Mutations in a minibinder against head decoration protein

The target is head decoration protein: MAEKMLSEKLGEVEYDGLIAGVNPKKRVGPGVIAGPEAETTFVRGTVFAKSAKDGKLHILGTEASGGDTLTADCILIEDVTMKASMDETVAVYLAGCFNPDKLTVKDSYTMTEADKDALRMRDIVLLPVVEM

The starting binder is: HEEAEKEAKIELKVKFYAYVFNTDFEDDNPSDKELRKMAKDFVKDNGGLPSFEGEFFKLFNSHFRRLAAGRAHERSF

Here is the predicted structure of the unmutated complex.
Amino acid sequence: MAEKMLSEKLGEVEYDGLIAGVNPKKRVGPGVIAGPEAETTFVRGTVFAKSAKDGKLHILGTEASGGDTLTADCILIEDVTMKASMDETVAVYLAGCFNPDKLTVKDSYTMTEADKDALRMRDIVLLPVVEM
Amino acid sequence: HEEAEKEAKIELKVKFYAYVFNTDFEDDNPSDKELRKMAKDFVKDNGGLPSFEGEFFKLFNSHFRRLAAGRAHERSF
Repeated sequence: MAEKMLSEKLGEVEYDGLIAGVNPKKRVGPGVIAGPEAETTFVRGTVFAKSAKDGKLHILGTEASGGDTLTADCILIEDVTMKASMDETVAVYLAGCFNPDKLTVKDSYTMTEADKDALRMRDIVLLPVVEM
Repeated sequence: HEEAEKEAKIELKVKFYAYVFNTDFEDDNPSDKELRKMAKDFVKDNGGLPSFEGEFFKLFNSHFRRLAAGRAHERSF
């Protein structure tokens, strides 16, 4: 069982281009993703915004409500599938250099300059990479 | 039991990523045997449950495969 699962995972690992450079150095830590309305899979490279009210993470592009403020905060390290209305603690990048073309945000949302500035203040630098 | 195990595993994953991102490994292509030893040692040294060893073997292998893919991409420039 474990050997088969490991083989399947090994065969799926490919270059994804998310990391754009070696500086700033990658820092990692835990983050709590707020339970989504329905079962949702967030992929590696999803950008989260942190709630000022409760510190929980929401995919960047989520509208704040109830006087809350959502500020771009961190980037997901590995895919996670979340059950409806259930919070999950995950590992996130707290700093590093990332290709903005490989990041994921909420559907129909475009990162603003304020979002990029918030990430930069946390040592999350976005650096476009030209692929040949 | 299931919830406590999940929480312990996430804590260990955070430590894992902090460790591998800040370690210069001398061998950049460890064998499966070496990867299993790395996983066993890491889980033991960081207070994880032995049942986590399989998942951390996968995480170590994925880390080295991602590094190898990055090196191959860089050589194509």

Every structure and outcome here is a computed prediction, and none has been measured.

1. What happens when we change the binder's alanine 69 to isoleucine, in helix 3? Result: The mutation is predicted to weaken binding. Ala69 rests against target Glu14 and Tyr15, whereas the mutant cannot be placed reliably on the target. A larger, branched side chain may not fit there, though we have no trustworthy contacts to show it. The starting binder remains the working design.

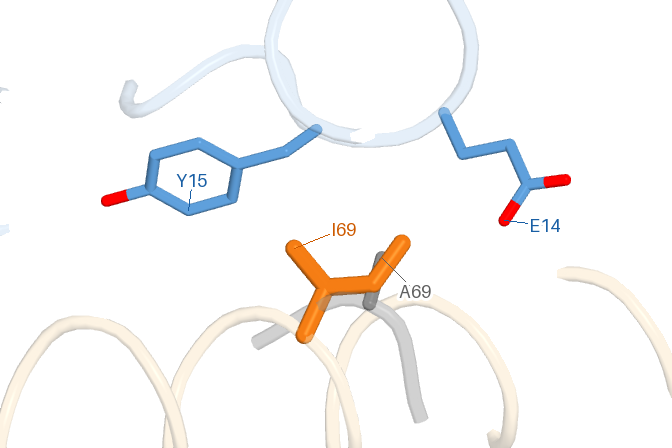
Alanine 69 to isoleucine, with the old side chain in gray, the new one in orange, and target Glu14 and Tyr15 in blue. Each close-up shows one of several predicted models, with close polar atoms joined by dashes; some don't hold up in repeat predictions, and the text doesn't count them.

2. What if we change asparagine 61 to lysine and glycine 70 to glutamate, both in helix 3? Result: Together they are predicted to strengthen binding. Position 61 makes no lasting target contact with either side chain. Gly70 only grazes target Tyr15, while Glu70 settles against it. The added surface may help, as may replacing flexible glycine within a helix, but neither mutation can take the credit alone. Both enter the working design.

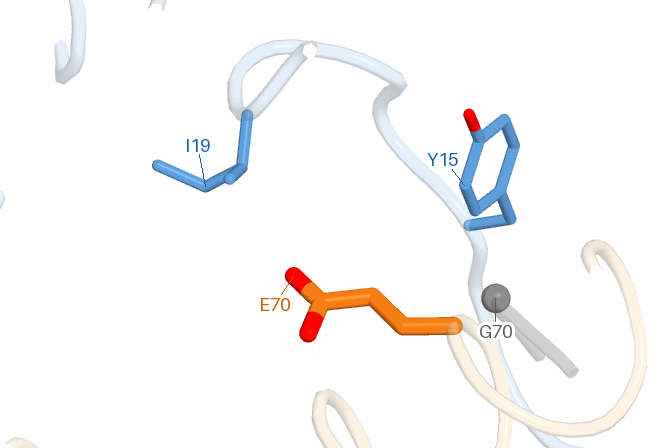
Glycine 70 to glutamate, beside target Tyr15 and Ile19.

3. How about serine 62 to arginine, in the same helix? Result: This is predicted to boost binding. Ser62 has no regular partner, but the long, positively charged arginine forms a salt bridge with target Glu78, a likely source of the gain. Binder Arg66 also picks up target Val13, while binder Val14 loses contact with target Ala91. We carry Arg62 forward.

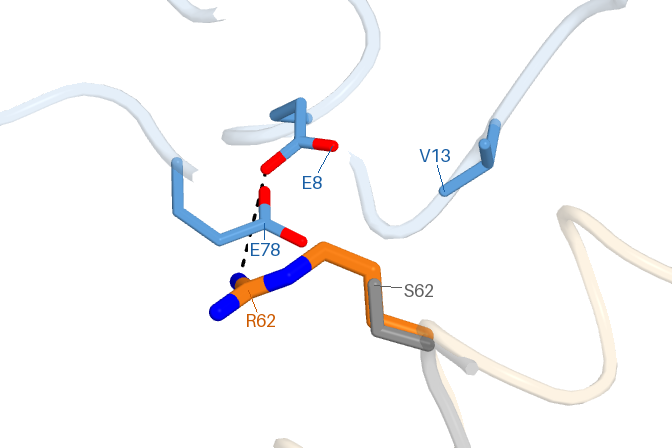
Serine 62 to arginine, with target Glu8, Val13 and Glu78.

4. What would you expect from histidine 1 to serine, in the loop at the binder's amino terminus? Result: The change is predicted to strengthen binding. Neither residue stays in touch with the target, so the contacts do not explain the gain. Ser1 joins the working design.

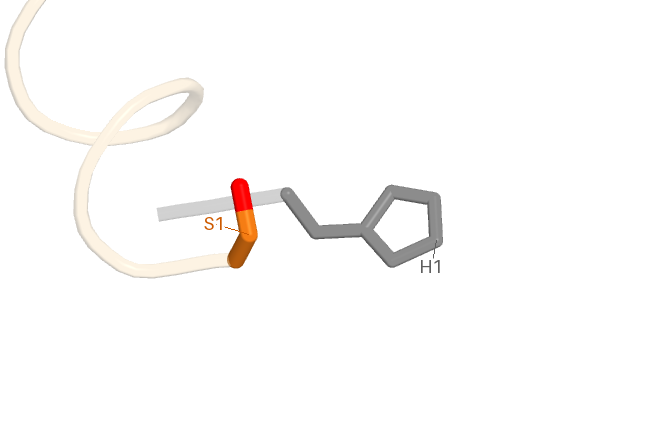
Histidine 1 to serine, with no target residue near enough to draw.

5. What follows from histidine 73 to phenylalanine, in helix 3? Result: It is predicted to weaken binding greatly. Both rings lie against target Tyr15, but binder Phe21 loses target Ile77, and binder Arg65 loses target Val13. Histidine's smaller, polar ring may suit this spot better, with the replacement unsettling contacts farther away. We keep His73.

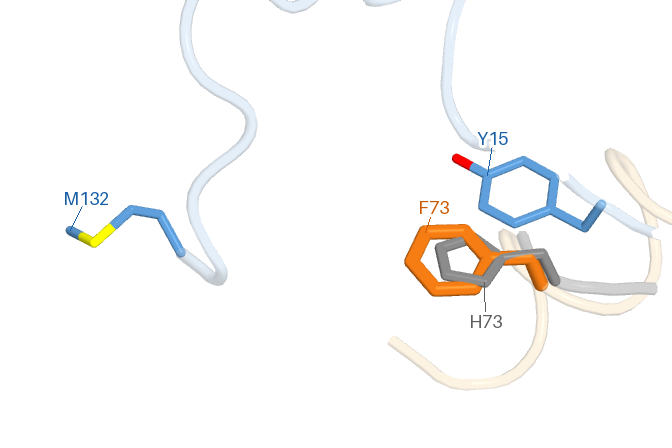
Histidine 73 to phenylalanine, near target Tyr15 and Met132.

6. How does the binder respond to arginine 65 to proline, in helix 3, with phenylalanine 77 to serine, in the terminal loop? Result: The pair is predicted to diminish binding sharply. Arg65 lies along target Gly11 and Val13, whereas proline only brushes Val13. Phe77 leans on target Met132, whereas serine just reaches target Val22. The binder shifts: its Glu70 meets target Ile19 and forms a salt bridge with target Arg44, and its Glu74 meets target Val22. Binder Phe21 and Arg66 lose target Ile77 and Val13, respectively. Proline could disrupt the helix and serine removes hydrophobic surface, but we cannot separate their effects. Neither is kept.

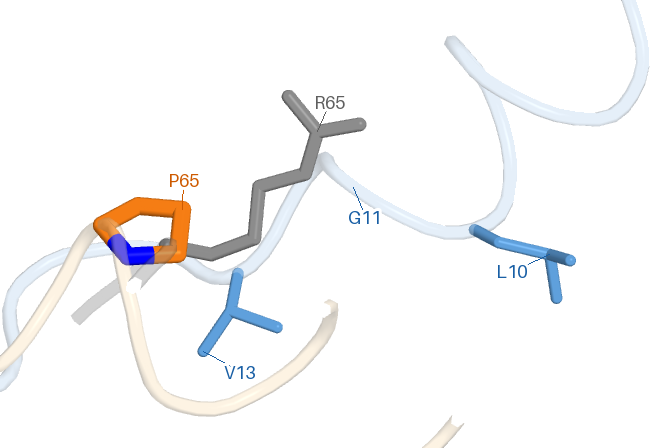
Arginine 65 to proline, with target Leu10, Gly11 and Val13.

7. What about tyrosine 17 to leucine, in helix 1, with lysine 58 to leucine, in helix 3? Result: Binding is predicted to weaken greatly. Tyr17 nestles among target Val28, Ile77, Glu78 and Ala91, while Lys58 has no persistent target contact. The mutant's position on the target is uncertain. Losing the aromatic ring is a plausible cause, although the mutation at 58 could contribute. The working design is unchanged.

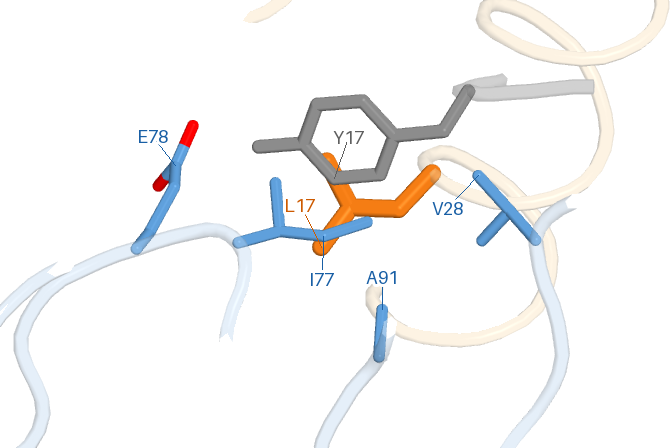
Tyrosine 17 to leucine, among target Val28, Ile77, Glu78 and Ala91.

8. What does phenylalanine 21 to aspartate do, in helix 1? Result: The mutation is predicted to diminish binding. Phe21 touches target Lys26, Val28, Ile77 and Tyr93. Aspartate stays against Lys26 and hydrogen bonds to Tyr93, but gives up Val28 and Ile77, and binder Phe77 parts from target Met132. The hydrogen bond apparently cannot repay the lost hydrophobic contact. Phe21 stays.

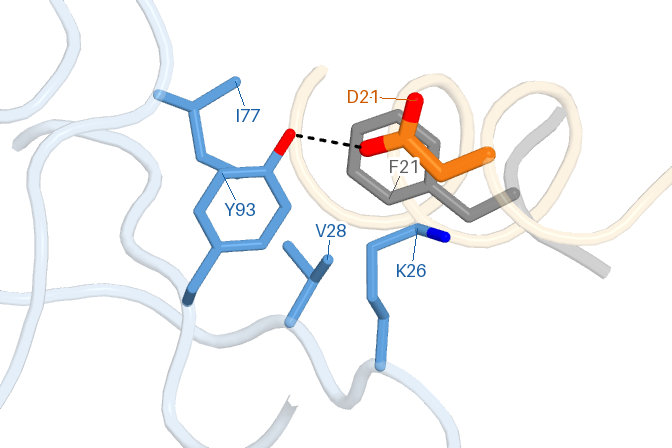
Phenylalanine 21 to aspartate, with target Lys26, Val28, Ile77 and Tyr93.

9. And arginine 66 to valine, in helix 3? Result: This is predicted to weaken binding substantially. Arg66 contacts target Val13 and Arg44 and forms a salt bridge with target Glu78, despite the nearby positive charge of Arg44. Valine merely skims target Val13 and Glu14. Binder Lys13 now pairs with Glu78, and binder Phe21 loses target Ile77. Arginine's reach and salt bridge seem to outweigh any repulsion, and we retain it.

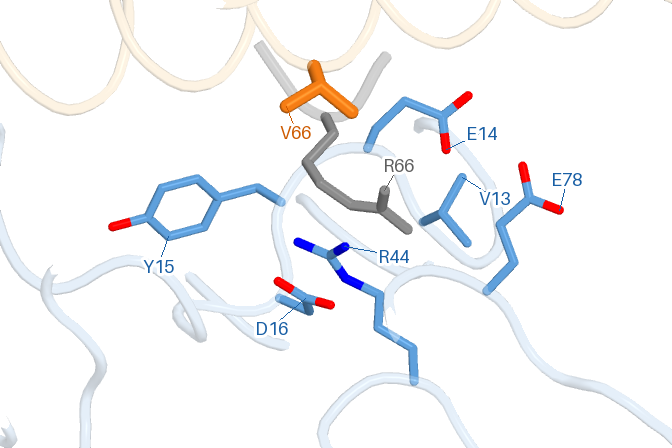
Arginine 66 to valine, with target residues including Val13, Glu14, Arg44 and Glu78.

10. What if we combine asparagine 22 to glutamine, in helix 1, with arginine 66 to glutamate, in helix 3? Result: The combination is predicted to diminish binding greatly. Gln22 loses the faint contact Asn22 has with target Lys26. Glu66 trades the bridge to target Glu78 for one to target Arg44 and touches target Tyr15, but sits near the negative charge of target Asp16. The binder moves, its Lys13 pairing with Glu78 and its Glu55 approaching that same acidic residue. Binder Val14, Phe21 and Glu70 lose target Val28, Ile77 and Tyr15, respectively. The target's acidic residues may disfavor glutamate here, though its effect is not isolated. Both mutations are dropped.

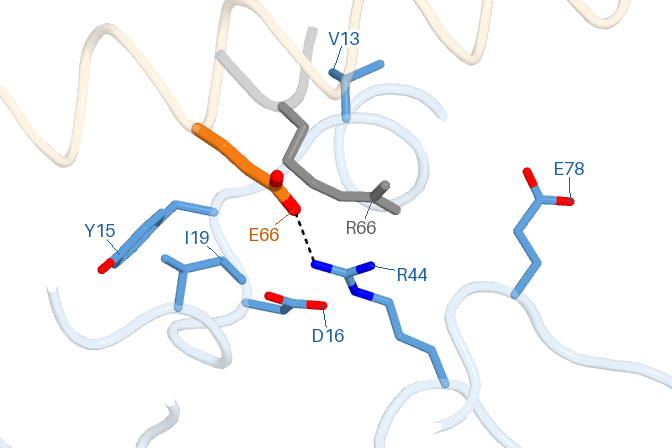
Arginine 66 to glutamate, with target residues including Tyr15, Asp16, Arg44 and Glu78.

11. How does tyrosine 17 to tryptophan fare, in helix 1? Result: It is predicted to weaken binding. Tryptophan preserves the contacts with target Val28, Ile77 and Glu78 but loses Ala91. The larger ring system probably sits differently on this patch, so shape seems to matter as well as aromatic character. The working design keeps Tyr17.

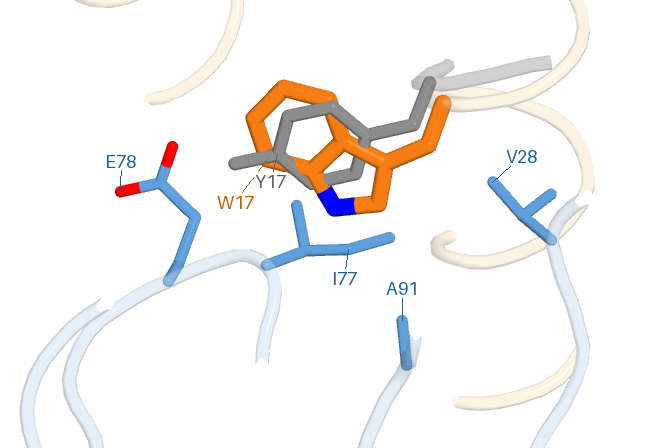
Tyrosine 17 to tryptophan, beside target Val28, Ile77, Glu78 and Ala91.

12. What comes of arginine 65 to valine together with arginine 66 to glutamate, neighbors in helix 3? Result: Binding is predicted to diminish sharply. Val65 holds target Val13 but not Gly11. Glu66 again bridges to target Arg44 close to target Asp16, giving up Val13 and Glu78. As the binder repositions, its Lys13 replaces its Arg62 as a partner of target Glu78, and its Glu55 brings a like charge close by. Binder Val14 and Phe21 lose target Val28 and Ile77, respectively. The similar rearrangement in mutant 10 points toward Glu66, without isolating it. Both arginines stay.

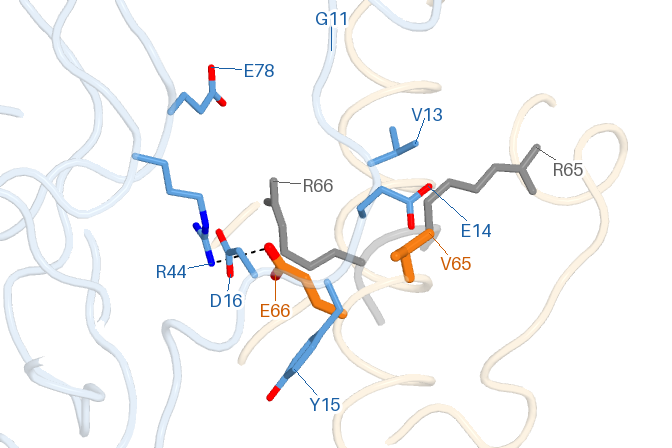
Arginine 65 to valine and arginine 66 to glutamate, with target residues including Gly11, Val13, Asp16, Arg44 and Glu78.

13. What would you guess for tyrosine 17 to histidine, in helix 1? Result: The mutation is predicted to weaken binding greatly. Histidine still touches target Ile77, Glu78 and Ala91, and hydrogen bonds to Glu78, but no longer reaches Val28. The binder shifts, its Val14 also leaving Val28 and its Phe77 leaving target Met132. A smaller, more polar ring seems to cover this largely hydrophobic patch poorly. We set the mutant aside.

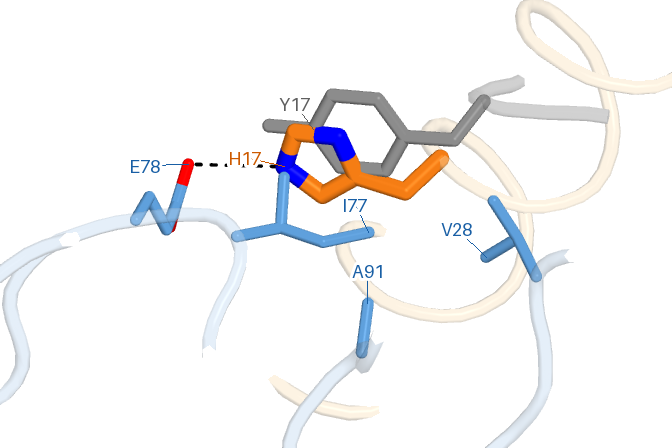
Tyrosine 17 to histidine, with target Val28, Ile77, Glu78 and Ala91.

14. And at the same position, tyrosine 17 to arginine? Result: This is predicted to diminish binding substantially. Tyrosine's contacts with target Val28, Ile77, Glu78 and Ala91 give way to a complex too uncertain to interpret. Arginine could in principle pair with Glu78, but a flexible, charged chain is presumably a poor substitute for a ring among those nonpolar neighbors. Tyr17 remains.

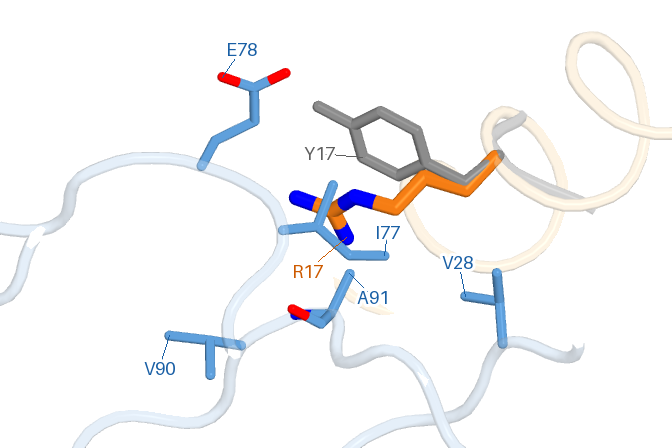
Tyrosine 17 to arginine, with the mutant laid onto the working design's pose beside target Val28, Ile77, Glu78, Val90 and Ala91.

15. What happens with phenylalanine 21 to tyrosine, in helix 1, plus histidine 73 to tyrosine, in helix 3? Result: Together they are predicted to weaken binding sharply. Tyr21 keeps target Lys26, Val28 and Tyr93 and adds a hydrogen bond to Tyr93, but loses Ile77. Tyr73 rests on target Tyr15, as histidine does. Mutant 5 suggests that a larger ring at 73 is costly, though either mutation could matter here. Neither is carried forward.

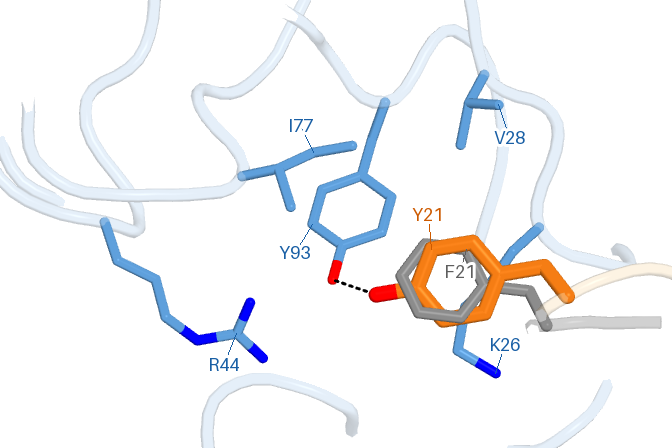
Phenylalanine 21 to tyrosine, with target Lys26, Val28, Arg44, Ile77 and Tyr93.

16. How about isoleucine 10 to leucine, in helix 1? Result: The swap is predicted to diminish binding. Leucine retains target Thr89 and adds Val90, yet binder Tyr17, Phe21 and Phe77 lose target Glu78, Ile77 and Met132, respectively. Moving the side chain's branch point may buy a local contact at the expense of fit elsewhere. We keep Ile10.

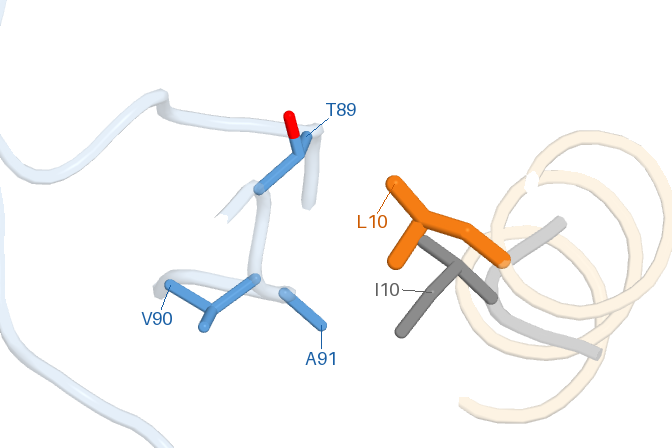
Isoleucine 10 to leucine, near target Thr89, Val90 and Ala91.

17. What does arginine 65 to valine do on its own, in helix 3? Result: Binding is predicted to weaken. Valine touches target Val13 but misses Gly11, and binder Arg66 loses its own contact with Val13. Arginine's length probably helps cover this stretch. The loss is smaller than in mutant 12, implying that Glu66 adds a cost there. Arg65 stays.

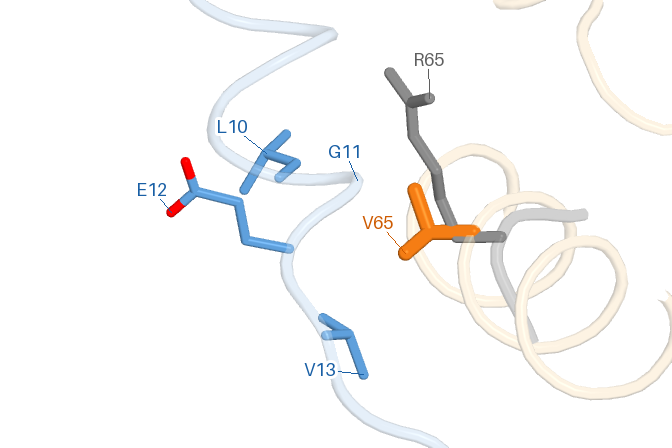
Arginine 65 to valine, alongside target Leu10, Gly11, Glu12 and Val13.

18. What do you expect from alanine 69 to serine, in helix 3? Result: The mutation is predicted to diminish binding. Serine keeps alanine's contact with target Tyr15 and adds a hydrogen bond to its backbone. However, binder Tyr17, Phe21 and Phe77 lose target Glu78, Ile77 and Met132, respectively. Taken with the isoleucine mutant, this suggests little tolerance for anything larger than alanine. Ala69 is retained.

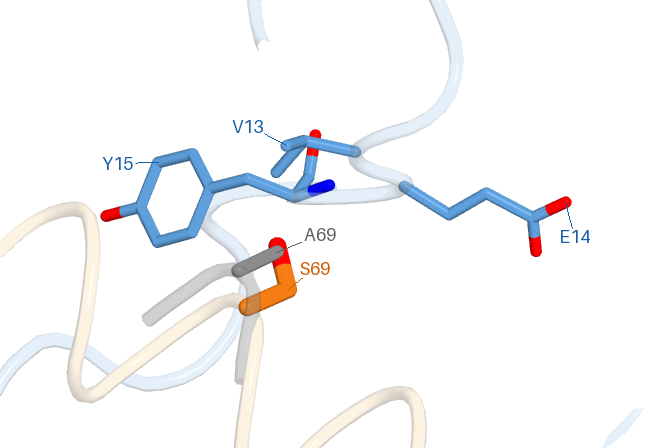
Alanine 69 to serine, beside target Val13, Glu14 and Tyr15.

The best design overall is mutant 4, which carries histidine 1 to serine, asparagine 61 to lysine, serine 62 to arginine and glycine 70 to glutamate. Together these are predicted to strengthen binding greatly over the start, and the interface is modelled with confidence.

Its sequence is: SEEAEKEAKIELKVKFYAYVFNTDFEDDNPSDKELRKMAKDFVKDNGGLPSFEGEFFKLFKRHFRRLAAERAHERSF

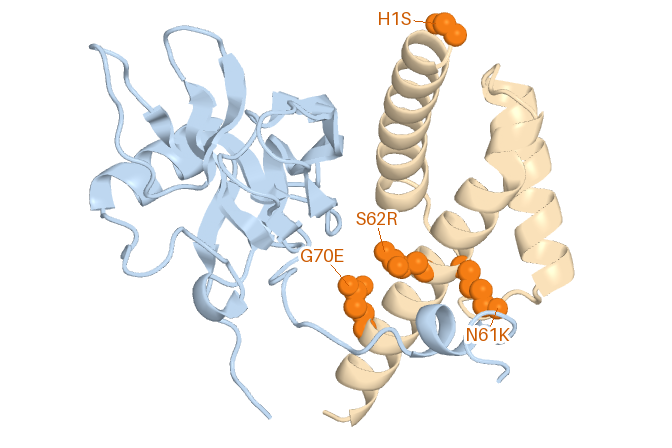
The whole final complex, with the target in pale blue, the binder in pale orange and the side chains that differ from the start as orange spheres.

So what does this target want from a binder? On helix 1, the predictions favor closely fitting, largely hydrophobic side chains: Ile10 against target Thr89, and Val14 against target Val28, Gly29, Pro30 and Ala91. The rings of Tyr17 and Phe21 share target Val28 and Ile77, and no tested replacement matches them. Binder Lys6 adds a salt bridge to target Glu88, though no mutant tests it.

On helix 3, the predictions favor long, positive side chains, with Arg62 and Arg66 pairing with target Glu78 and Arg65 lying along target Gly11 and Val13. Around target Tyr15, they favor a small alanine at 69 and histidine at 73. Binder Glu70 joins that group, and the terminal Phe77 covers target Met132, although neither position is tested alone.

The predictions argue against shortening the arginines, reversing the charge at 66, enlarging 69 or 73, and reshaping the side chains at 10, 17 and 21. They also caution against judging a mutation by one new hydrogen bond or salt bridge, since several mutants gain one, lose contacts elsewhere, and are predicted to bind more weakly.